Researcher: The target is a DUF6150 family protein from Alteromonadaceae: MRVFQTFNQGEAHYIAYITQDVSQADLCVYITKNQGLAYGENRWFITNNKTQTDKTLFFGSRGSAQLVVCFVNSPALAGWQRNHPLQGKLCRF

The starting nanobody, numbered sequentially along its chain, is: EVQLVESGGGLVQAGGSLRLSCVASGIKVRDHQLAWYRQPPGNERDWVATINDDIILYADSVKGRFTVSRDNAKNTLYLQMNSLEPEDTATYYCWDNNNQIWGQGTLVTVSS

Backbone model:
Amino acid sequence: MRVFQTFNQGEAHYIAYITQDVSQADLCVYITKNQGLAYGENRWFITNNKTQTDKTLFFGSRGSAQLVVCFVNSPALAGWQRNHPLQGKLCRF
Amino acid sequence: EVQLVESGGGLVQAGGSLRLSCVASGIKVRDHQLAWYRQPPGNERDWVATINDDIILYADSVKGRFTVSRDNAKNTLYLQMNSLEPEDTATYYCWDNNNQIWGQGTLVTVSS
């Protein structure tokens, strides 16, 4: 999915917390610079253009986050790590 | 052997600036997903920023104050910290996501 990072929490679709620890993550995400490879919820293309974004995220504190994310270095490692209320809904409007 | 060595920490007054360096060996910084994390005294390590190729993501708490950059020729990752606040007091760590390796950390103390 195409992701825009916002610094305005009120405009964000989701608040995420970033961790390095896969055991704490709800979702492992592979960041790609190829927009054609940003398929589904687990592969993100980061954009600076709000009009060409699927979702807008605020990267905040653990206490405010709806989603704990770990960035991974391979698409094969990307995916949901546990059942989560947002699973299947991240790309929906 | 992959090593990350942070430097540039120290004592600075609130409103001041500091630039941290992370010198890498055994990898090329341009080819890896790298990050800055910080650990305030008595607290968990918190994410500060991630760089992967030309993509840079920042934690909200450092928005507009901190800038990540790299020098591929010096194989070094930088964190420019401006408008420092006492809440920025922490040990700052460089992280190589590809190899899952930390640096030793560099202490930043911001006094009021």
């Amino acid at each position: 999915m195409r992701v825009f990072q916002t610094f305005n929490q009120g405009e964000a679709h989701y608040i995420a917390y970033i961790t390095q620890d896969v055991s704490q993550a709800d979702l492992c995400v592979y960041i790609t610079k190829n927009q054609g490879l940003a398929y589904g919820e687990n592969r993100w293309f980061i954009t600076n253009n709000k009009t060409q974004t699927d979702k807008t995220l605020f990267f905040g504190s653990r206490g405010s986050a709806q989603l704990v994310v770990c960035f991974v270095n391979s698409p094969a490692l990307a995916g949901w790590q546990r059942n989560h209320p947002l699973q299947g809904k991240l790309c929906r409007f | 052997e992959v090593q990350l060595v942070e430097s540039g920490g120290g004592l600075v007054q609130a409103g001041g600036s500091l630039r941290l360096s992370c010198v890498a060996s055994g990898i090329k910084v341009r080819d890896h997903q790298l990050a800055w994390y910080r650990q305030p005294p008595g607290n968990e390590r918190d994410w500060v920023a991630t760089i992967n190729d030309d993509i840079i993501l920042y934690a909200d708490s450092v928005k507009g104050r901190f800038t990540v950059s790299r020098d591929n020729a010096k194989n070094t990752l930088y964190l420019q910290m401006n408008s420092l606040e006492p809440e920025d007091t922490a040990t700052y760590y460089c992280w190589d996501n590809n190899n899952q390796i930390w640096g030793q950390g560099t202490l930043v103390t911001v006094s009021s």

Every structure and binding effect here is a computer prediction, not a measurement.

What does N97Y do in the binder's CDR3?

Modeller: It is predicted to diminish binding. Neither the starting design nor this variant has a reliable placement on the target, so contacts cannot say why.

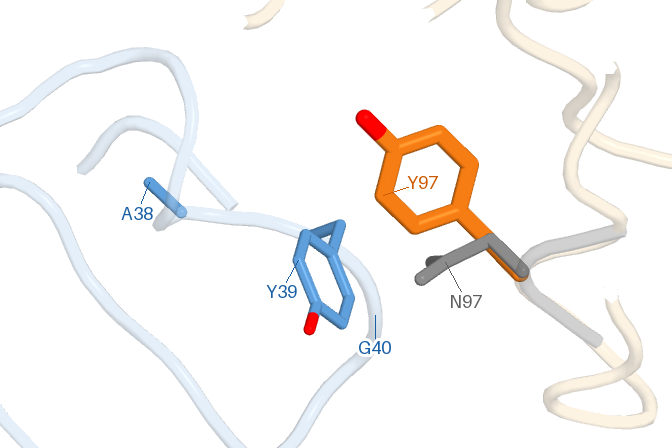
N97Y near target Ala38, Tyr39 and Gly40, with the old binder overlaid on the new pose (old side chain gray, new orange, target blue). Dashes in these pictures mark polar contacts in a single prediction; only those that persist from model to model count as bonds in the text.

Researcher: How about Y58H+Q100H, in CDR2 and CDR3?

Modeller: This variant is predicted to bind more weakly than the start. Its placement is also uncertain, and the two histidines' effects cannot be separated.

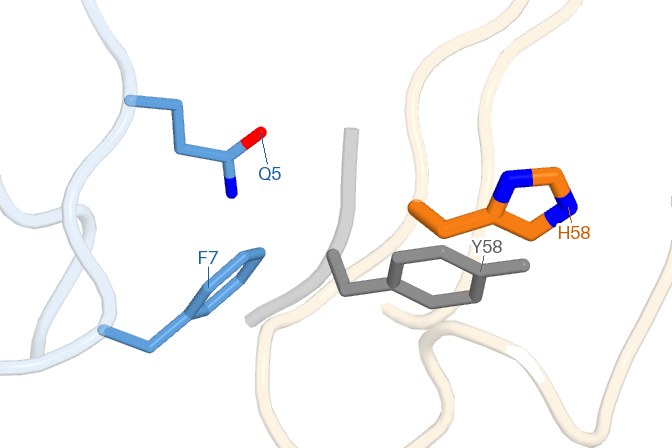
Y58H beside target Gln5 and Phe7.

Researcher: And A59V, in CDR2?

Modeller: That is predicted to boost binding, and the variant becomes the reference. A credible pose emerges, with Val59 grazing target Phe7, Phe59 and Gly60. The larger nonpolar side chain may help seat the loop, though such light contact explains little.

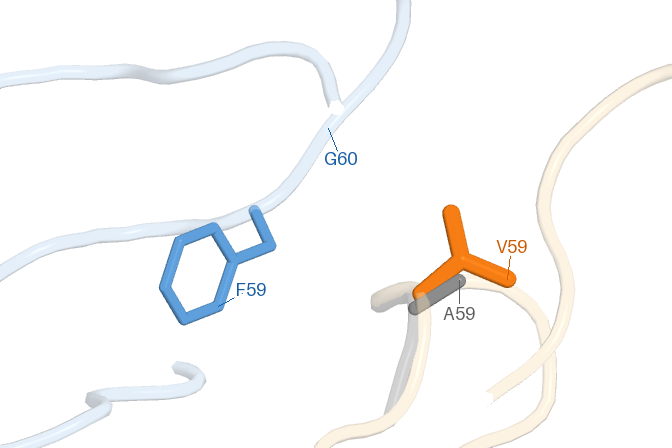
A59V beside target Phe59 and Gly60.

Researcher: What happens next door with Y58S?

Modeller: The variant is predicted to bind more weakly. Tyr58 makes a backbone hydrogen bond to target Gln5, while with serine the pose becomes uncertain. Serine has the same backbone, so the missing bulk probably matters.

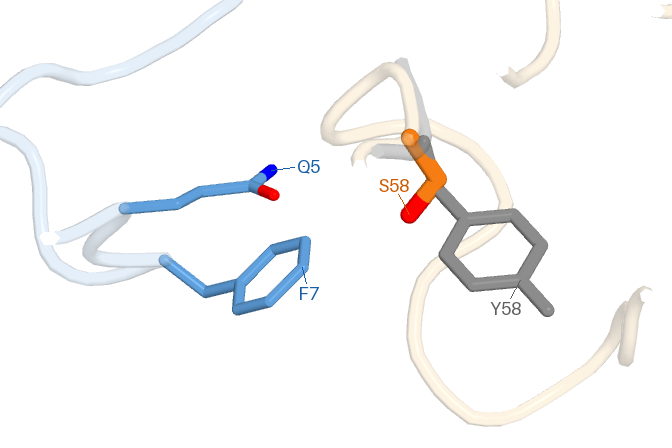
Y58S beside target Gln5 and Phe7.

Researcher: What about Q100R in CDR3?

Modeller: It is predicted to boost binding greatly, so the reference now carries it too. Gln100 only brushes target Gln20, whereas Arg100 hydrogen-bonds to that loop residue's backbone. Arginine's reach and its hydrogen-donating guanidinium group plausibly suit an exposed backbone carbonyl.

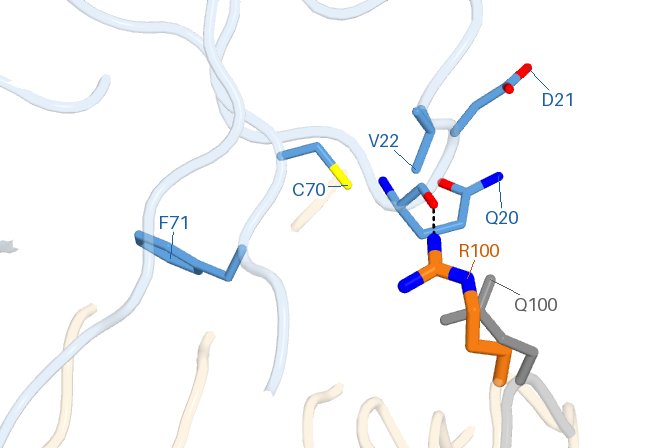
Q100R with target Gln20, Asp21 and Val22.

Researcher: How does Y58L fare?

Modeller: Predicted binding is about the same, and Tyr58 stays. Both residues make the backbone hydrogen bond to target Gln5 and lie against target Phe7. Given the serine result, a sizeable hydrophobic side chain seems useful here, but it need not be aromatic.

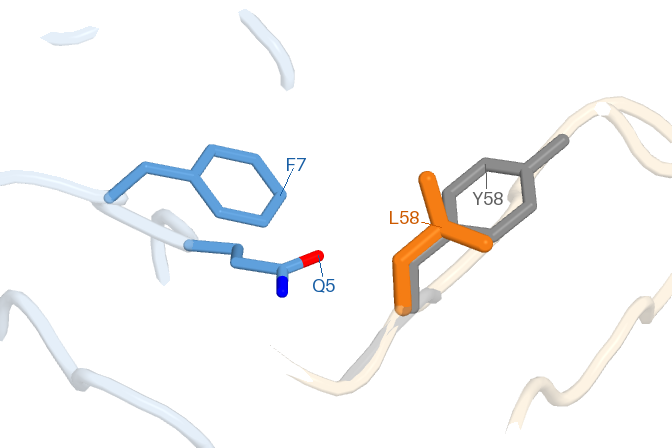
Y58L beside target Gln5 and Phe7.

Researcher: What does N97A do?

Modeller: This replacement is predicted to diminish binding sharply. Asn97 hydrogen-bonds to the backbone of target Phe71, a strand residue. Alanine's methyl group cannot do that, and the binder no longer settles into a dependable pose, suggesting that the amide is an anchor.

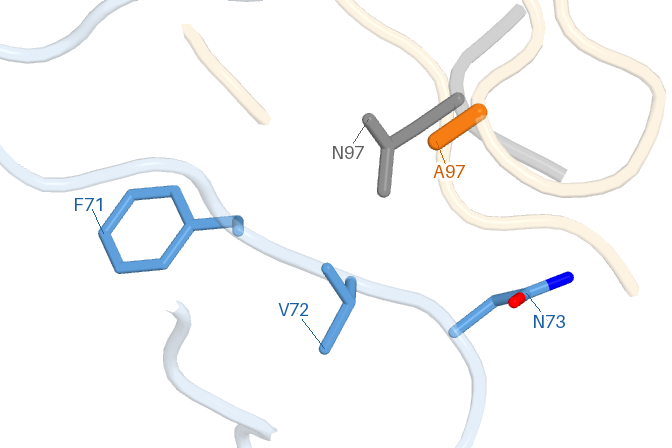
N97A near target Phe71, Val72 and Asn73.

Researcher: And R100T?

Modeller: The threonine variant is predicted to bind more weakly. Arg100's hydrogen bond to the target's Gln20 backbone disappears, and Thr100 finds no lasting contact. It is polar, but probably too short.

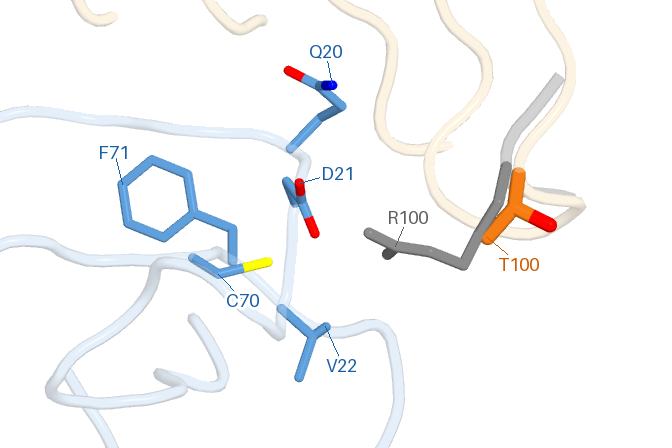
R100T with target Gln20, Asp21 and Val22.

Researcher: What comes of Q33M, in CDR1?

Modeller: It is predicted to boost binding and joins the reference. Gln33 merely skims target Ile31 and Phe71, while Met33 nestles against both, as one might expect of a flexible, nonpolar chain on hydrophobic strand residues. Binder Asn97 and Asn98 also gain hydrogen bonds to target Asn73, which may contribute.

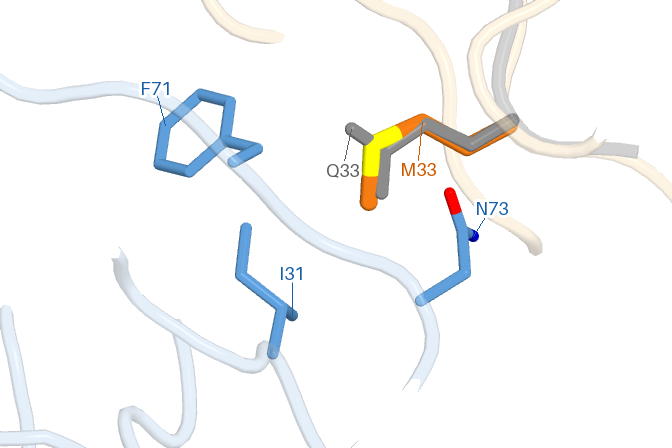
Q33M with target Ile31, Phe71 and Asn73.

Researcher: How about L57T+R100S?

Modeller: Together they are predicted to diminish binding severely, leaving no trustworthy pose. In the reference, CDR2's Leu57 rests against target Gln5, Phe59 and Phe71, and Arg100 bonds to the target's Gln20 backbone. Small polar residues probably fill neither role, but the loss cannot be assigned to either alone.

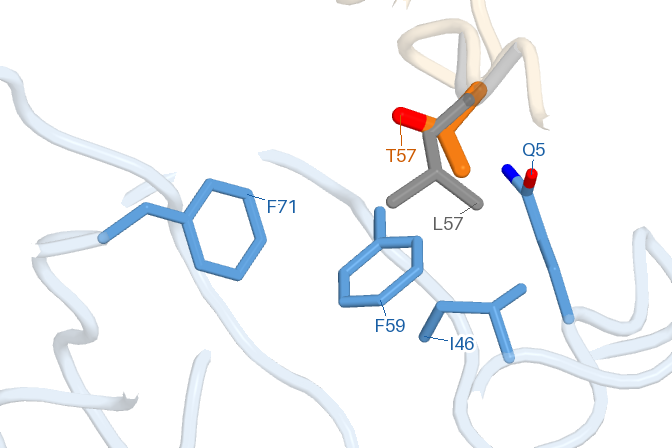
L57T overlaid on the earlier pose, with target Gln5, Ile46, Phe59 and Phe71.

Researcher: And V59G+R100Y?

Modeller: This variant is predicted to bind far more weakly. Val59 sits against target Gly60, whereas glycine only grazes target Phe7. Tyr100 brushes target Leu77 instead of bonding to the Gln20 backbone, and binder Asn97 loses its hydrogen bond to target Asn73. Either replacement could be responsible.

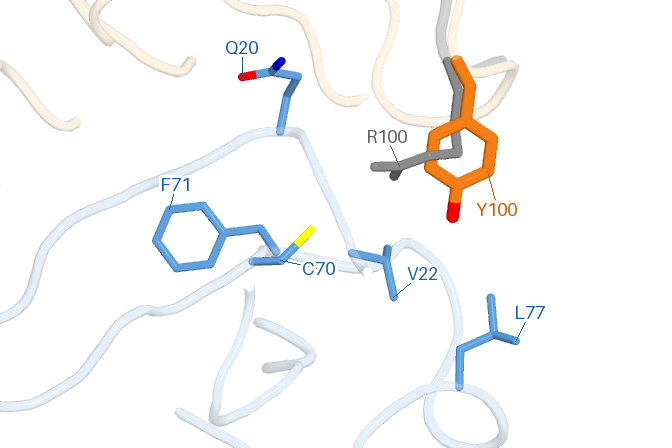
R100Y with target Gln20, Val22 and Leu77.

Researcher: What does T50N do in CDR2?

Modeller: It is predicted to diminish binding, even though Asn50 makes fuller contact with target Phe71 than Thr50 does. Elsewhere, Met33 leaves target Ile31 and Asn98 loses its backbone hydrogen bond to target Asn73. A polar amide may be a poor partner for that ring, and those losses may outweigh the added contact.

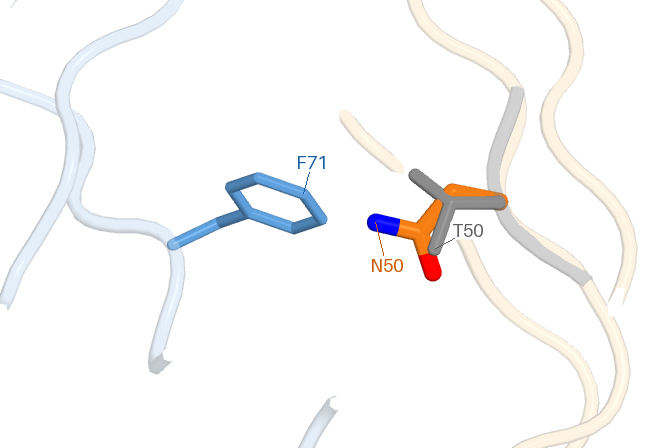
T50N beside target Phe71.

Researcher: What about N97D?

Modeller: The variant is predicted to bind much more weakly, with no clear placement. Asn97 hydrogen-bonds to the target's Phe71 backbone and to Asn73. Aspartate is nearly the same shape, but is charged and its side chain cannot donate a hydrogen bond. Together with alanine, that points to a need for the amide.

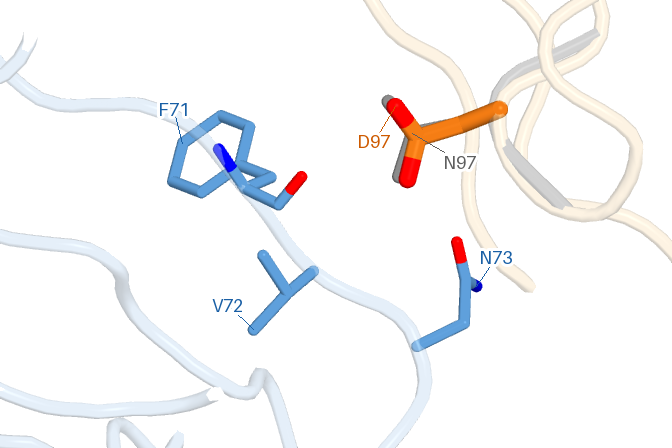
N97D overlaid on the earlier pose, with target Phe71, Val72 and Asn73.

Researcher: How does M33R+D53E fare?

Modeller: The pair is predicted to diminish binding greatly, and the pose becomes unreliable. Met33 covers target Ile31 and Phe71, where a charge would probably be unwelcome. Asp53, in CDR2, forms a salt bridge with target Lys33, and glutamate keeps the charge but lengthens the reach. Their separate effects are unknown.

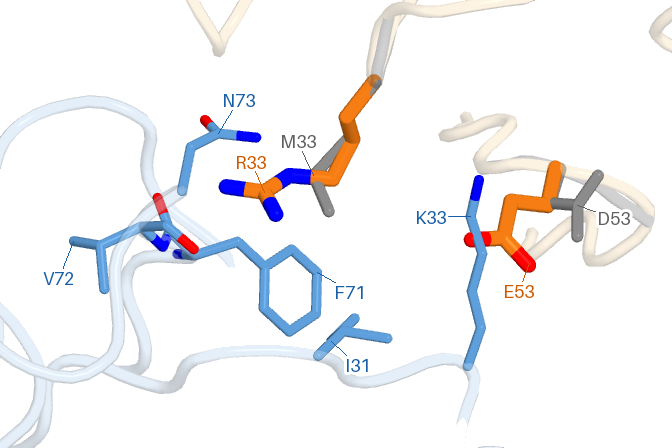
M33R+D53E overlaid on the earlier pose, with target Ile31, Lys33 and Phe71.

Researcher: And T50Y+N52F, both in CDR2?

Modeller: This variant is predicted to bind more tightly and becomes the reference. Thr50 only skims target Phe71, and Asn52 target Ile31 and Lys33. Now Tyr50 lies against Ile18 and Phe71, and Phe52 against Ile31 and Ile46. The rings probably cover this hydrophobic surface better, though neither earns the credit alone.

The interface also shifts. Binder Asp46 and Trp47 gain contact with target Tyr17, and Ile55 with target Thr47. Meanwhile Val59 leaves target Gly60, Asp60 loses its backbone hydrogen bond with target Phe59, and Asn97 loses its bond to target Asn73.

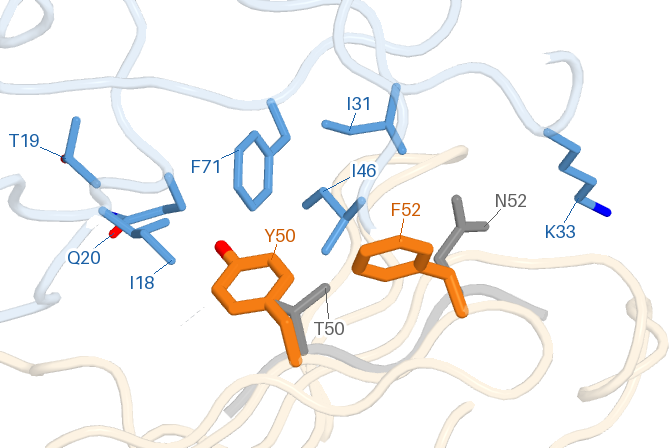
T50Y+N52F with target Ile18, Ile31, Ile46 and Phe71.

Researcher: What does M33I do?

Modeller: Predicted binding hardly changes, so Met33 stays. Ile33 keeps target Ile31 but gives up Phe71, which binder Phe52 now contacts. Ile55 gains target Asn48, while Trp47 loses target Tyr17 and Asp53 loses its salt bridge to target Lys33. These changes seem to balance.

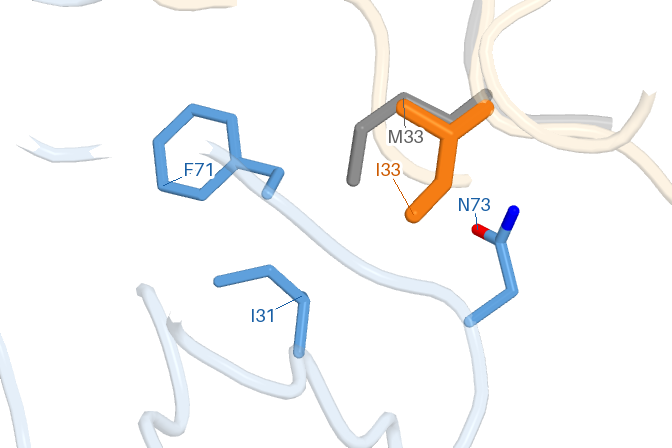
M33I with target Ile31, Phe71 and Asn73.

Researcher: And Y58F?

Modeller: It is predicted to leave binding essentially unchanged, and the reference keeps tyrosine. Phe58 preserves the backbone hydrogen bond to target Gln5 and the contact with target Phe7. As with leucine, the hydroxyl appears dispensable.

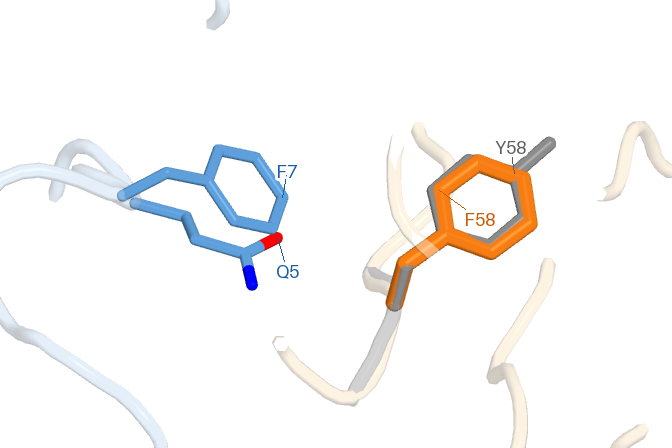
Y58F beside target Gln5 and Phe7.

Researcher: What happens with Y50K+R100S?

Modeller: The variant is predicted to bind far more weakly, and no convincing pose remains. Lysine puts a charge where Tyr50 meets target Ile18 and Phe71, while serine is probably too short for Arg100's bond to the target's Gln20 backbone. Both are plausible causes.

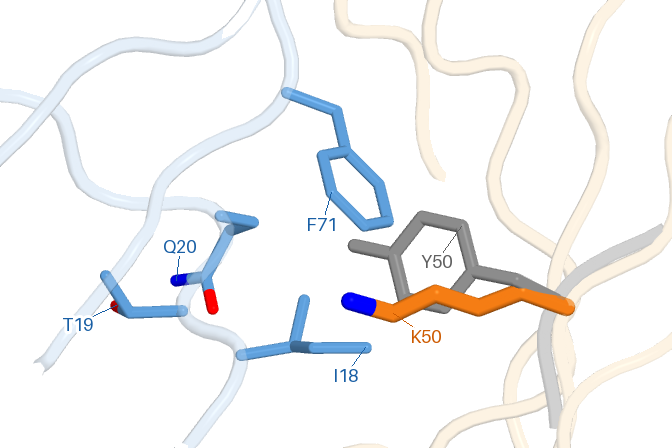
Y50K overlaid on the earlier pose, with target Ile18, Gln20 and Phe71.

Researcher: How about I56T+W95K, in CDR2 and CDR3?

Modeller: These replacements are predicted to diminish binding markedly. Position 56 only brushes target Gln5 either way, but Trp95 leans on target Gln20, which Lys95 scarcely reaches. Binder Tyr37 also loses its hydrogen bond to the Gln20 backbone, Trp47 loses target Tyr17, and Ile55 loses target Thr47. Removing tryptophan's broad ring is the likelier cause, though no variant isolates it.

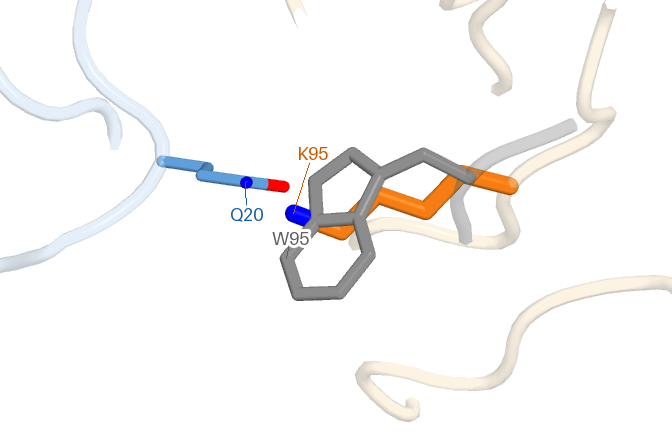
W95K beside target Gln20.

Researcher: Which design comes out best overall?

Modeller: The one carrying Q33M+T50Y+N52F+A59V+Q100R. It is predicted to bind far more tightly than the start, with a well-defined modelled interface: EVQLVESGGGLVQAGGSLRLSCVASGIKVRDHMLAWYRQPPGNERDWVAYIFDDIILYVDSVKGRFTVSRDNAKNTLYLQMNSLEPEDTATYYCWDNNNRIWGQGTLVTVSS

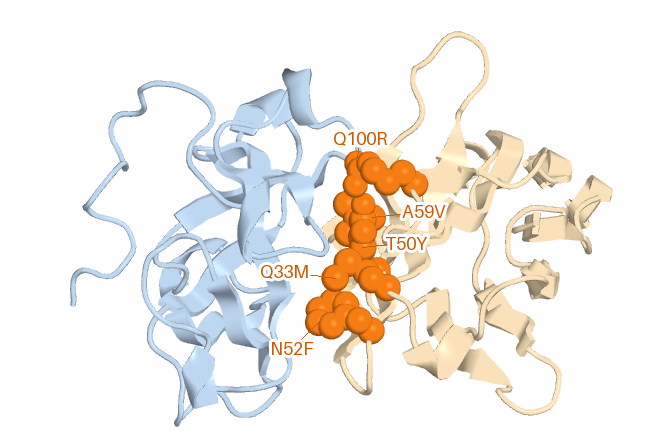
The final complex, with the target pale blue, the binder pale orange and side chains that differ from the start as orange spheres.

Researcher: What does this target want from a binder?

Modeller: The predictions favor hydrophobic cover for the target's strand residues Ile18, Ile31, Ile46, Phe59 and Phe71. The binder supplies it with methionine or isoleucine at 33, the aromatic pair Tyr50 and Phe52, and Leu57. Position 58 takes tyrosine, phenylalanine or leucine beside target Phe7, and valine is favored over alanine at 59, although it makes no firm contact in the final model.

Around that patch, they favor specific polar partners, above all Asn97 for the target's Phe71 backbone and the long Arg100 for its Gln20 backbone. Binder Tyr37, Trp95 and Trp102 also gather around Gln20. Asp53 pairs with target Lys33, and framework Asp46 and Trp47 meet target Tyr17, though these roles are not tested individually.

The predictions argue against alanine, aspartate or tyrosine at 97, a short side chain at 100, serine at 58 and asparagine at 50. Positive charges at 33, 50 or 95 also look unfavorable, with the caveat that each appears only alongside another replacement.